Biochemist: What surface of the target does the binder cover?

Structural biologist: A largely hydrophobic helical patch, edged with charged side chains, near the C-terminal end of the pentacotripeptide-repeat region of a PRORP domain-containing protein from Phaseolus angularis. All structures and binding changes here are computed for each variant, not measured.

Biochemist: The target sequence is: MLRLFQWASTQPNYSAHPSIFHELLGQLGRVGSVDSMLSLLNQMHSSACPVDESTFLIFLETYANFELHAEINIVIHLMEHDFALKPRTRFYNVALNLLVKANKLKLVETLHSKIVTDGVTPDVSTFIILIRALCKAH

The starting minibinder, our first template, is: MSEELTPEELREARELFERLRRRMGRRGDSLVRRVERGLQELLDDPEGFRRAVRELKRAVEELERQ

How do they meet?

Structural biologist: The binder's three helices cover target residues including Val124, Phe127, Ile128, Ile131 and Leu134. Every residue I number above 100 is the target's, and the rest are the binder's.

Biochemist: Does Leu56Phe weaken or strengthen the predicted association?

Structural biologist: It weakens it greatly. Leu56, in helix 3, only grazes Ile131, and with phenylalanine no reliable complex emerges. The ring may crowd the interface or the binder's own core.

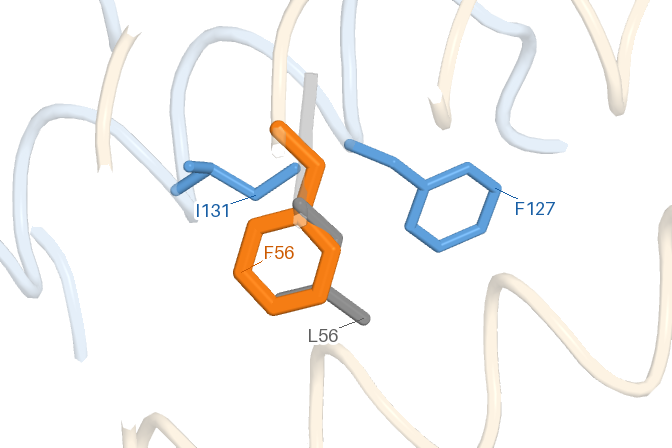
Leu56Phe near Phe127 and Ile131, with the old side chain gray, the new one orange and target residues blue. Throughout, dashed lines are the polar contacts of just the one model drawn; the text goes by what most predictions agree on, which may be fewer bonds.

Biochemist: True or false: Gly38Pro makes it a weaker binder.

Structural biologist: True, it is predicted to be much weaker. Gly38, in helix 2, hardly meets Phe127. Proline packs against Pro122 and Phe127, but Leu31, Arg34 and Val35 each lose a contact. A side chain here probably pushes the helix away, and proline may also distort it.

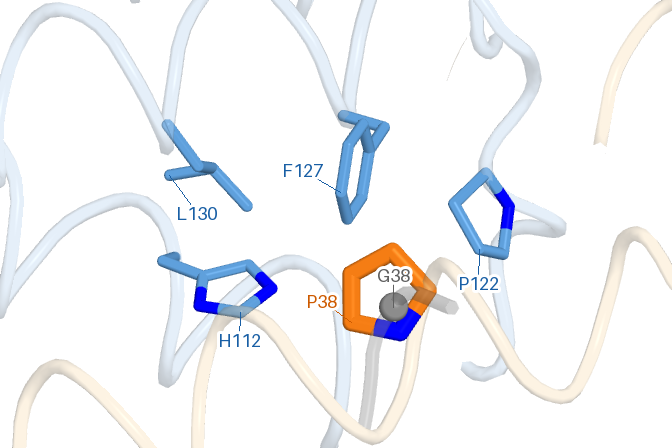
Gly38Pro with His112, Pro122, Phe127 and Leu130.

Biochemist: If the binder carried Val35Tyr, would binding get stronger?

Structural biologist: No, predicted binding drops sharply. Val35, in helix 2, nestles among Phe127, Leu130, Ile131 and Leu134, while the tyrosine design has no dependable placement. That hydrophobic hollow seems too small for a phenol ring.

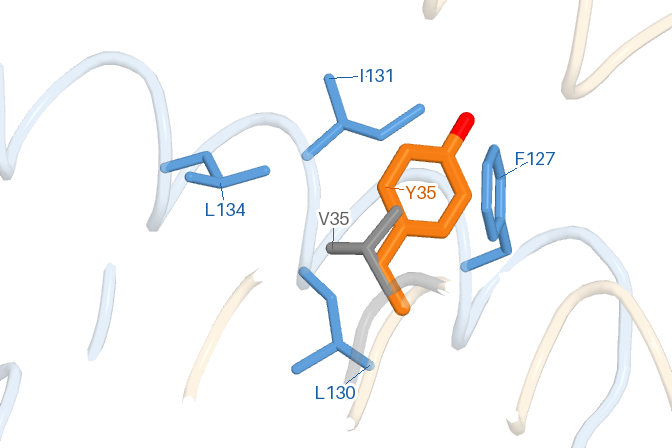
Val35Tyr, laid onto the template's pose, among Phe127, Leu130, Ile131 and Leu134.

Biochemist: Does Val32Ile weaken or strengthen the association?

Structural biologist: Neither, in the prediction. Both side chains only brush Leu134 from helix 2, so the added carbon apparently buries little.

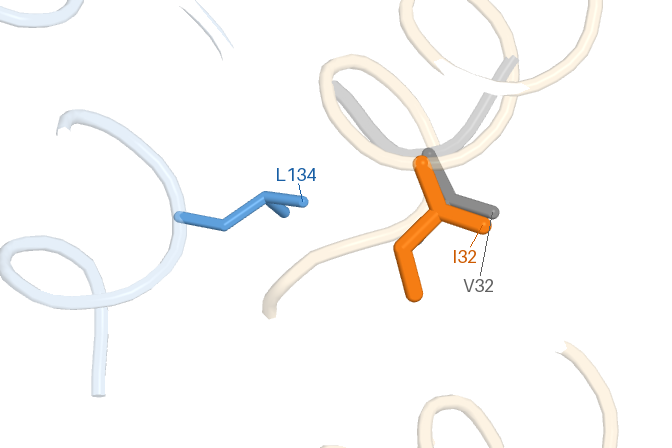
Val32Ile beside Leu134.

Biochemist: True or false: Leu31His weakens binding.

Structural biologist: True, the modelled loss is large. Leu31, in helix 2, lies against Glu109, Ala133 and Leu134. With histidine the binder finds no convincing position, perhaps because a flat, polar ring replaces leucine's hydrophobic packing poorly.

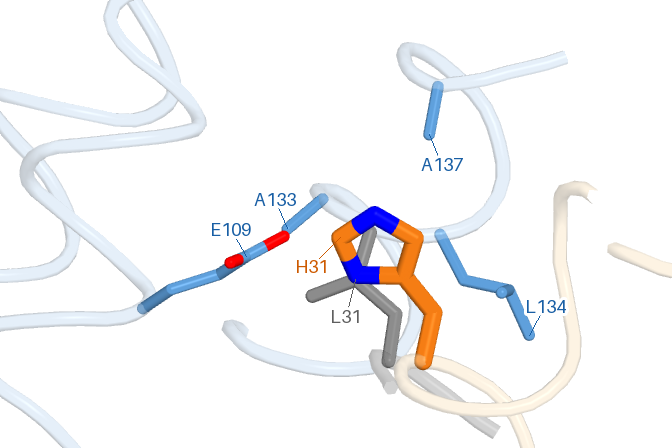
Leu31His with Glu109, Ala133, Leu134 and Ala137.

Biochemist: Would Leu39Tyr make binding stronger?

Structural biologist: No, it is expected to weaken. This helix 2 position trades Phe127 for Ile131. Glu55 gains Ile131 and a salt bridge to Arg132, but Arg34 loses its hydrogen bond to Glu109's backbone. The bulky ring may shift the binder unfavorably.

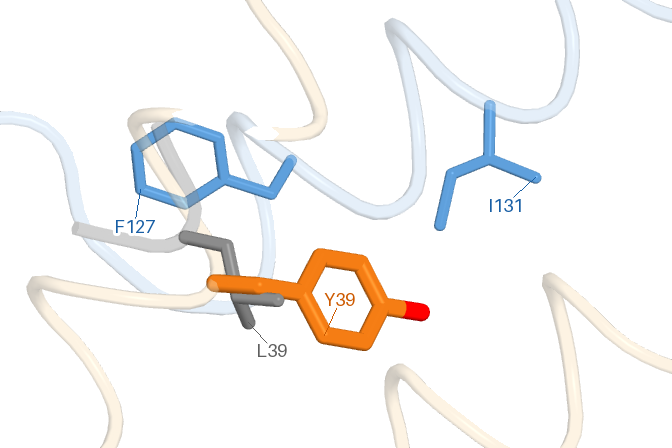
Leu39Tyr with Phe127 and Ile131.

Biochemist: Does Glu55Leu weaken or strengthen the association?

Structural biologist: It weakens the computed association greatly. Glu55, in helix 3, rests on Ile128, and leucine leaves the complex unresolved. Despite that hydrophobic neighbor, the acid may matter, with Arg132 nearby.

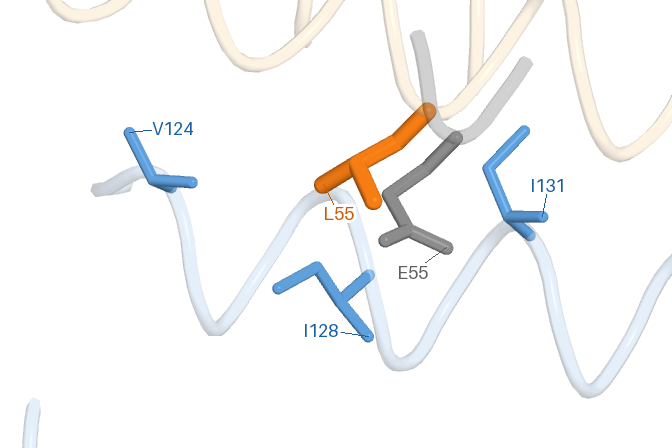
Glu55Leu with Val124, Ile128 and Ile131.

Biochemist: True or false: Leu39Thr/Ala52Val makes a weaker binder.

Structural biologist: False, it is predicted to be much stronger, and becomes the template. Thr39 largely withdraws from Phe127, while Val52, in helix 3, adds Val124 to alanine's contact with Phe127. Glu55 gains Ile131 and Arg132, Leu31 exchanges Glu109 and Ala133 for Leu130, and Arg34 loses its bond to Glu109's backbone. Valine may fill a hydrophobic gap, but this design alone cannot separate the mutations.

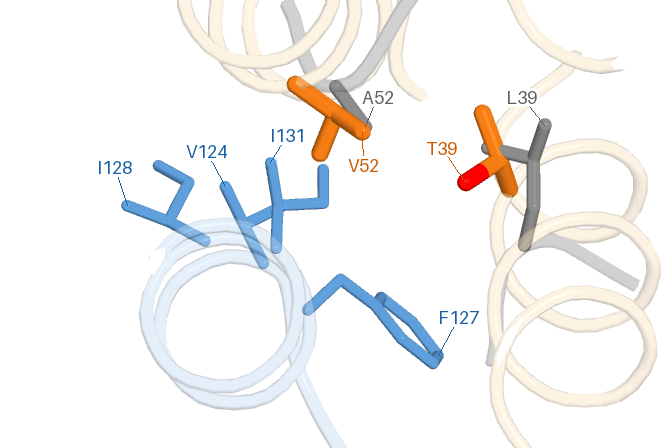
Leu39Thr/Ala52Val with Val124, Phe127, Ile128 and Ile131.

Biochemist: If that template carried Arg51Met, would binding get stronger?

Structural biologist: No, predicted binding stays about the same. Both residues reach Val124 and Ile128 from helix 3, suggesting that arginine contributes its carbon chain rather than its charge.

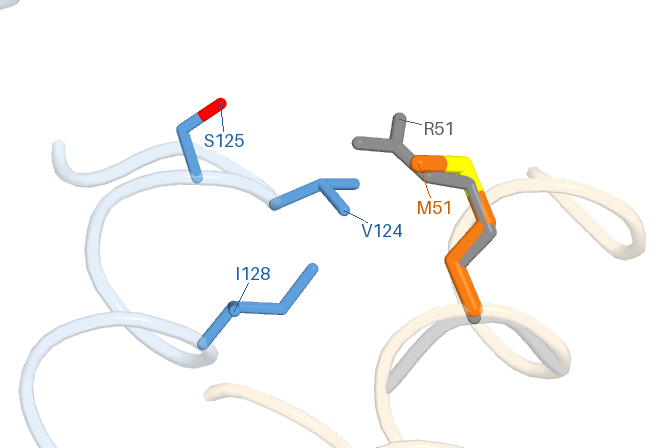
Arg51Met with Val124, Ser125 and Ile128.

Biochemist: Does Arg23Glu weaken or strengthen the association?

Structural biologist: Neither, as modelled. Arg23, in helix 1, has a hydrogen bond with His138 involving backbone, whereas glutamate makes no lasting contact. Leu31 swaps Leu130 for Glu109, Arg51 loses Ile128 and Val52 loses Phe127. The contacts don't explain why that costs so little.

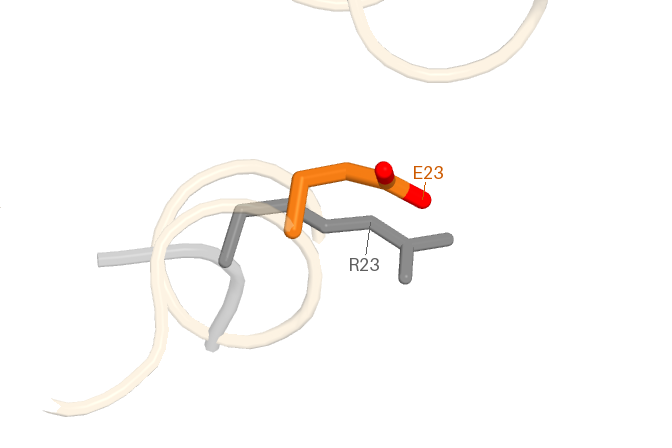
Arg23Glu, with no target residue close enough to draw.

Biochemist: True or false: Leu56Lys/Glu62Lys weakens binding.

Structural biologist: True, by a wide margin in the prediction. In the template's helix 3, Leu56 skims Ile131 and Glu62 lies on Cys135. With both lysines, no trustworthy arrangement appears. Burying a charge at 56 or adding positive charge near Arg132 could be responsible, and neither mutation is isolated.

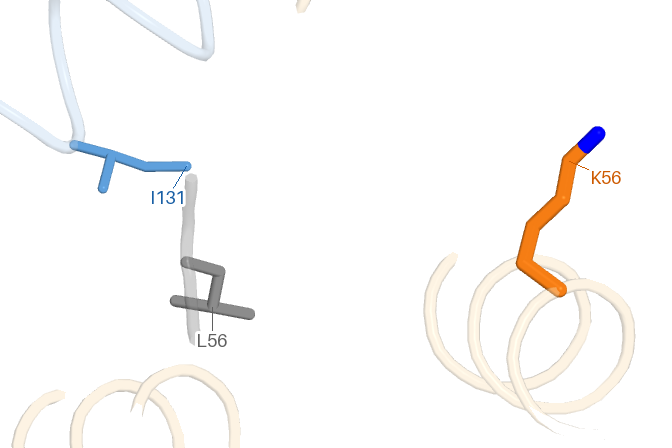
Leu56Lys, laid onto the template's pose, beside Ile131.

Biochemist: Would Glu55Lys make binding stronger?

Structural biologist: No, computed binding falls steeply. Glu55 now packs against Ile128, Ile131 and Arg132, forming a salt bridge with the arginine. Lysine yields no reliable complex. Since leucine also fares badly, the missing carboxylate is the likely common cause, with repulsion possibly adding to it.

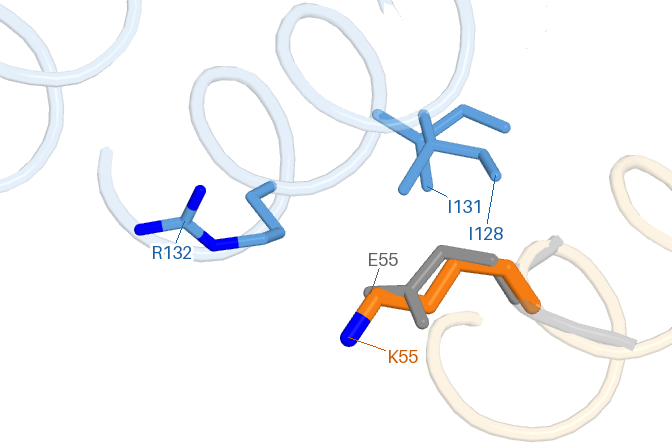
Glu55Lys with Ile128, Ile131 and Arg132.

Biochemist: Does Arg51Leu weaken or strengthen the association?

Structural biologist: Predicted binding hardly moves. Leucine keeps Val124 and gives up Ile128. Together with methionine, it suggests that some hydrocarbon against Val124 suffices.

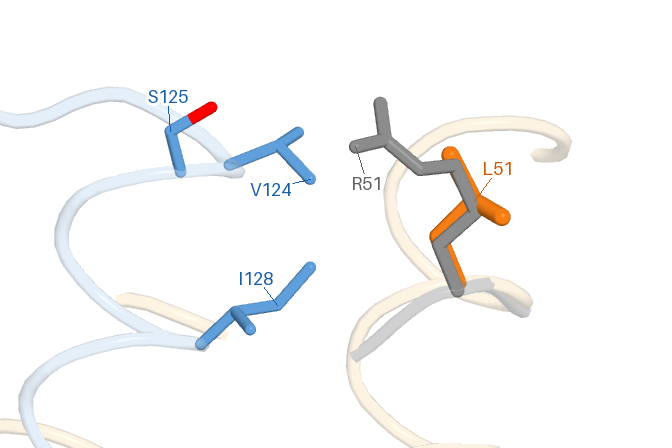
Arg51Leu with Val124, Ser125 and Ile128.

Biochemist: True or false: Arg34Ala makes a weaker binder.

Structural biologist: False, it is predicted to be stronger, and becomes the template. Arg34, in helix 2, leans on His112 but has lost its starting hydrogen bonds. Alanine just grazes His112 and Phe127, and Leu31 regains Glu109. Removing a long, charged side chain with no bonding partner may let the helix settle.

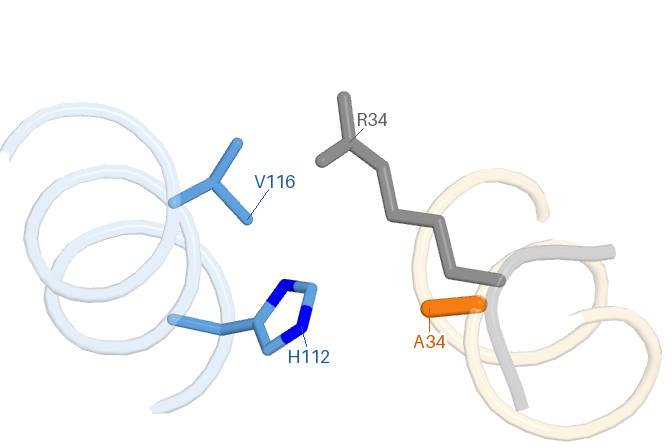
Arg34Ala with His112 and Val116.

Biochemist: If the binder now carried Gly38Thr, would binding get stronger?

Structural biologist: No, it is expected to be far weaker. Like proline, threonine presses on Pro122 and Phe127, where glycine only skims Phe127. Met24, Leu31 and Ala34 gain contacts, but Leu31 loses His112, Arg51 loses Ile128 and Glu55 loses Ile131. Both substitutions suggest that this spot lacks room for a side chain.

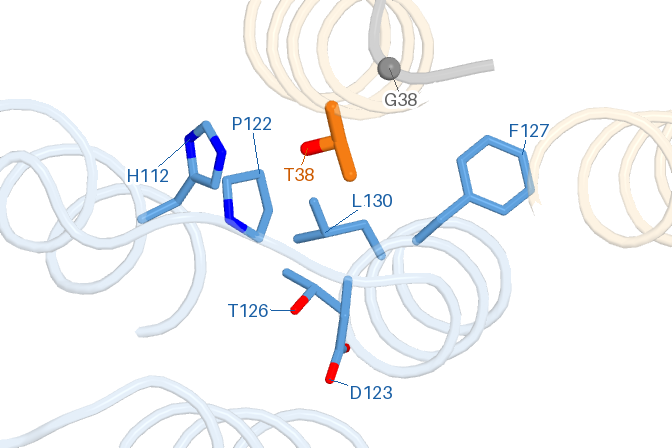
Gly38Thr with His112, Pro122, Asp123, Thr126, Phe127 and Leu130.

Biochemist: Does Gly48Ala weaken or strengthen the association?

Structural biologist: Neither, by the prediction. Both residues sit in helix 3 at the fringe of Val124, though Arg51 slips off Ile128. This glycine apparently has space for a methyl group.

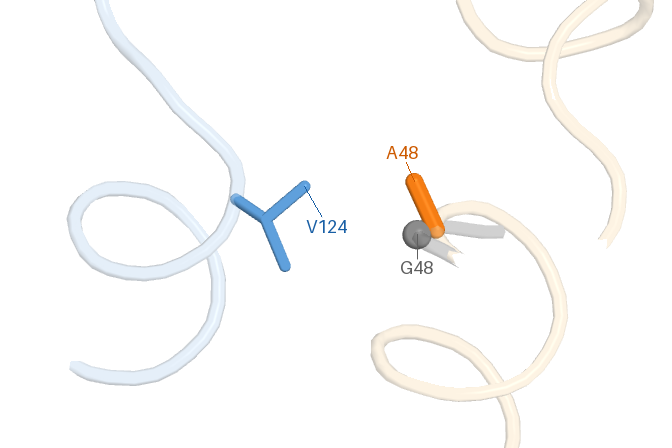
Gly48Ala beside Val124.

Biochemist: True or false: Thr39Leu weakens binding.

Structural biologist: False, modelled binding barely shifts. Neither residue holds a steady target contact here, while Leu42 gains Phe127 and Val35 loses Leu130. Restoring leucine costs so little that Ala52Val probably drives the earlier double mutation's gain, although Ala34 is now present too.

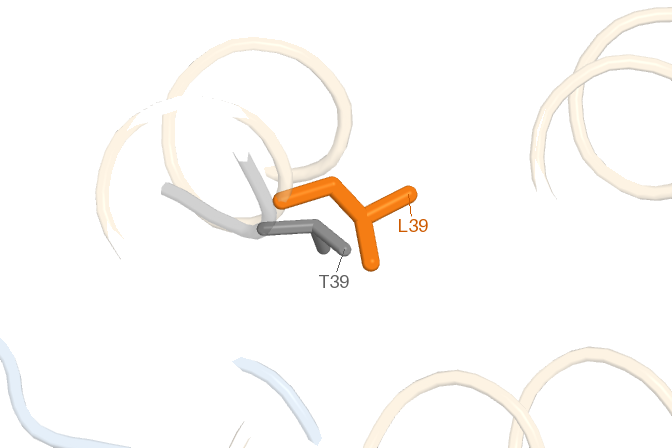
Thr39Leu, with no target residue close enough to draw.

Biochemist: Would Leu31Gly make binding stronger?

Structural biologist: No, predicted binding weakens. Leu31 covers Glu109, His112 and Leu134, whereas glycine scarcely reaches Leu134. Leu42 gains Phe127, but Arg27 loses its hydrogen bond to Ala137's backbone, Val32 loses Leu134 and Glu62 loses Cys135. As with histidine, leucine's hydrophobic bulk seems to be missed.

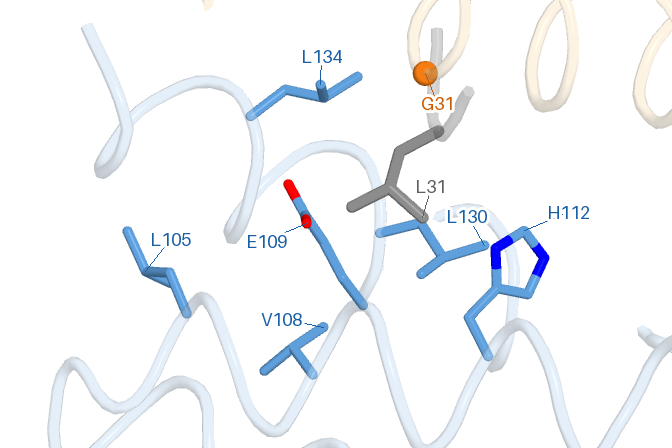
Leu31Gly with Leu105, Val108, Glu109, His112, Leu130 and Leu134.

Biochemist: Which design is best overall?

Structural biologist: Arg34Ala/Leu39Thr/Ala52Val, predicted to bind far better than the start, with a confidently modelled interface. Its sequence is: MSEELTPEELREARELFERLRRRMGRRGDSLVRAVERGTQELLDDPEGFRRVVRELKRAVEELERQ

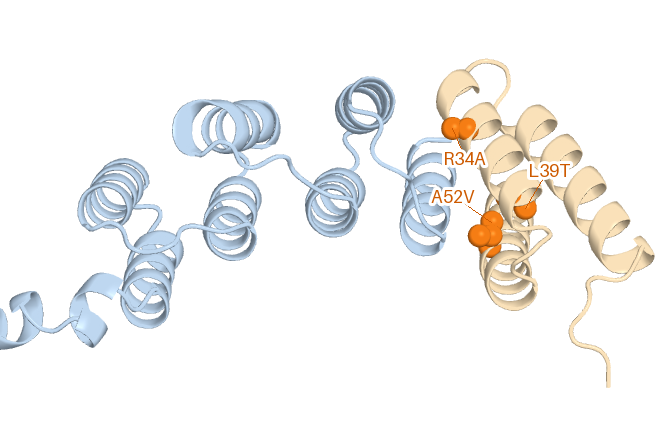
The final complex, target pale blue and binder pale orange, with the side chains changed by Arg34Ala/Leu39Thr/Ala52Val as orange spheres.

Biochemist: So what does this target want from a binder?

Structural biologist: The predictions favor closely fitted aliphatic side chains on its hydrophobic patch: Leu31 against Leu134, Val35 against Leu130 and Ile131, and Val52 against Phe127. They favor glutamate at 55 to pair with Arg132, glycine at 38 for close approach, and alanine over arginine at 34. Arg27, Leu63 and Gln66 meet the edge around His138, though their importance is untested. Positions 23, 32, 48 and 51 tolerate the mutations tried, and 39 accepts threonine or leucine.

The predictions argue against aromatic rings at 31, 35, 39 and 56, stripping the side chain from 31, adding one at 38, removing the acid at 55, and placing lysines at 56 and 62 together.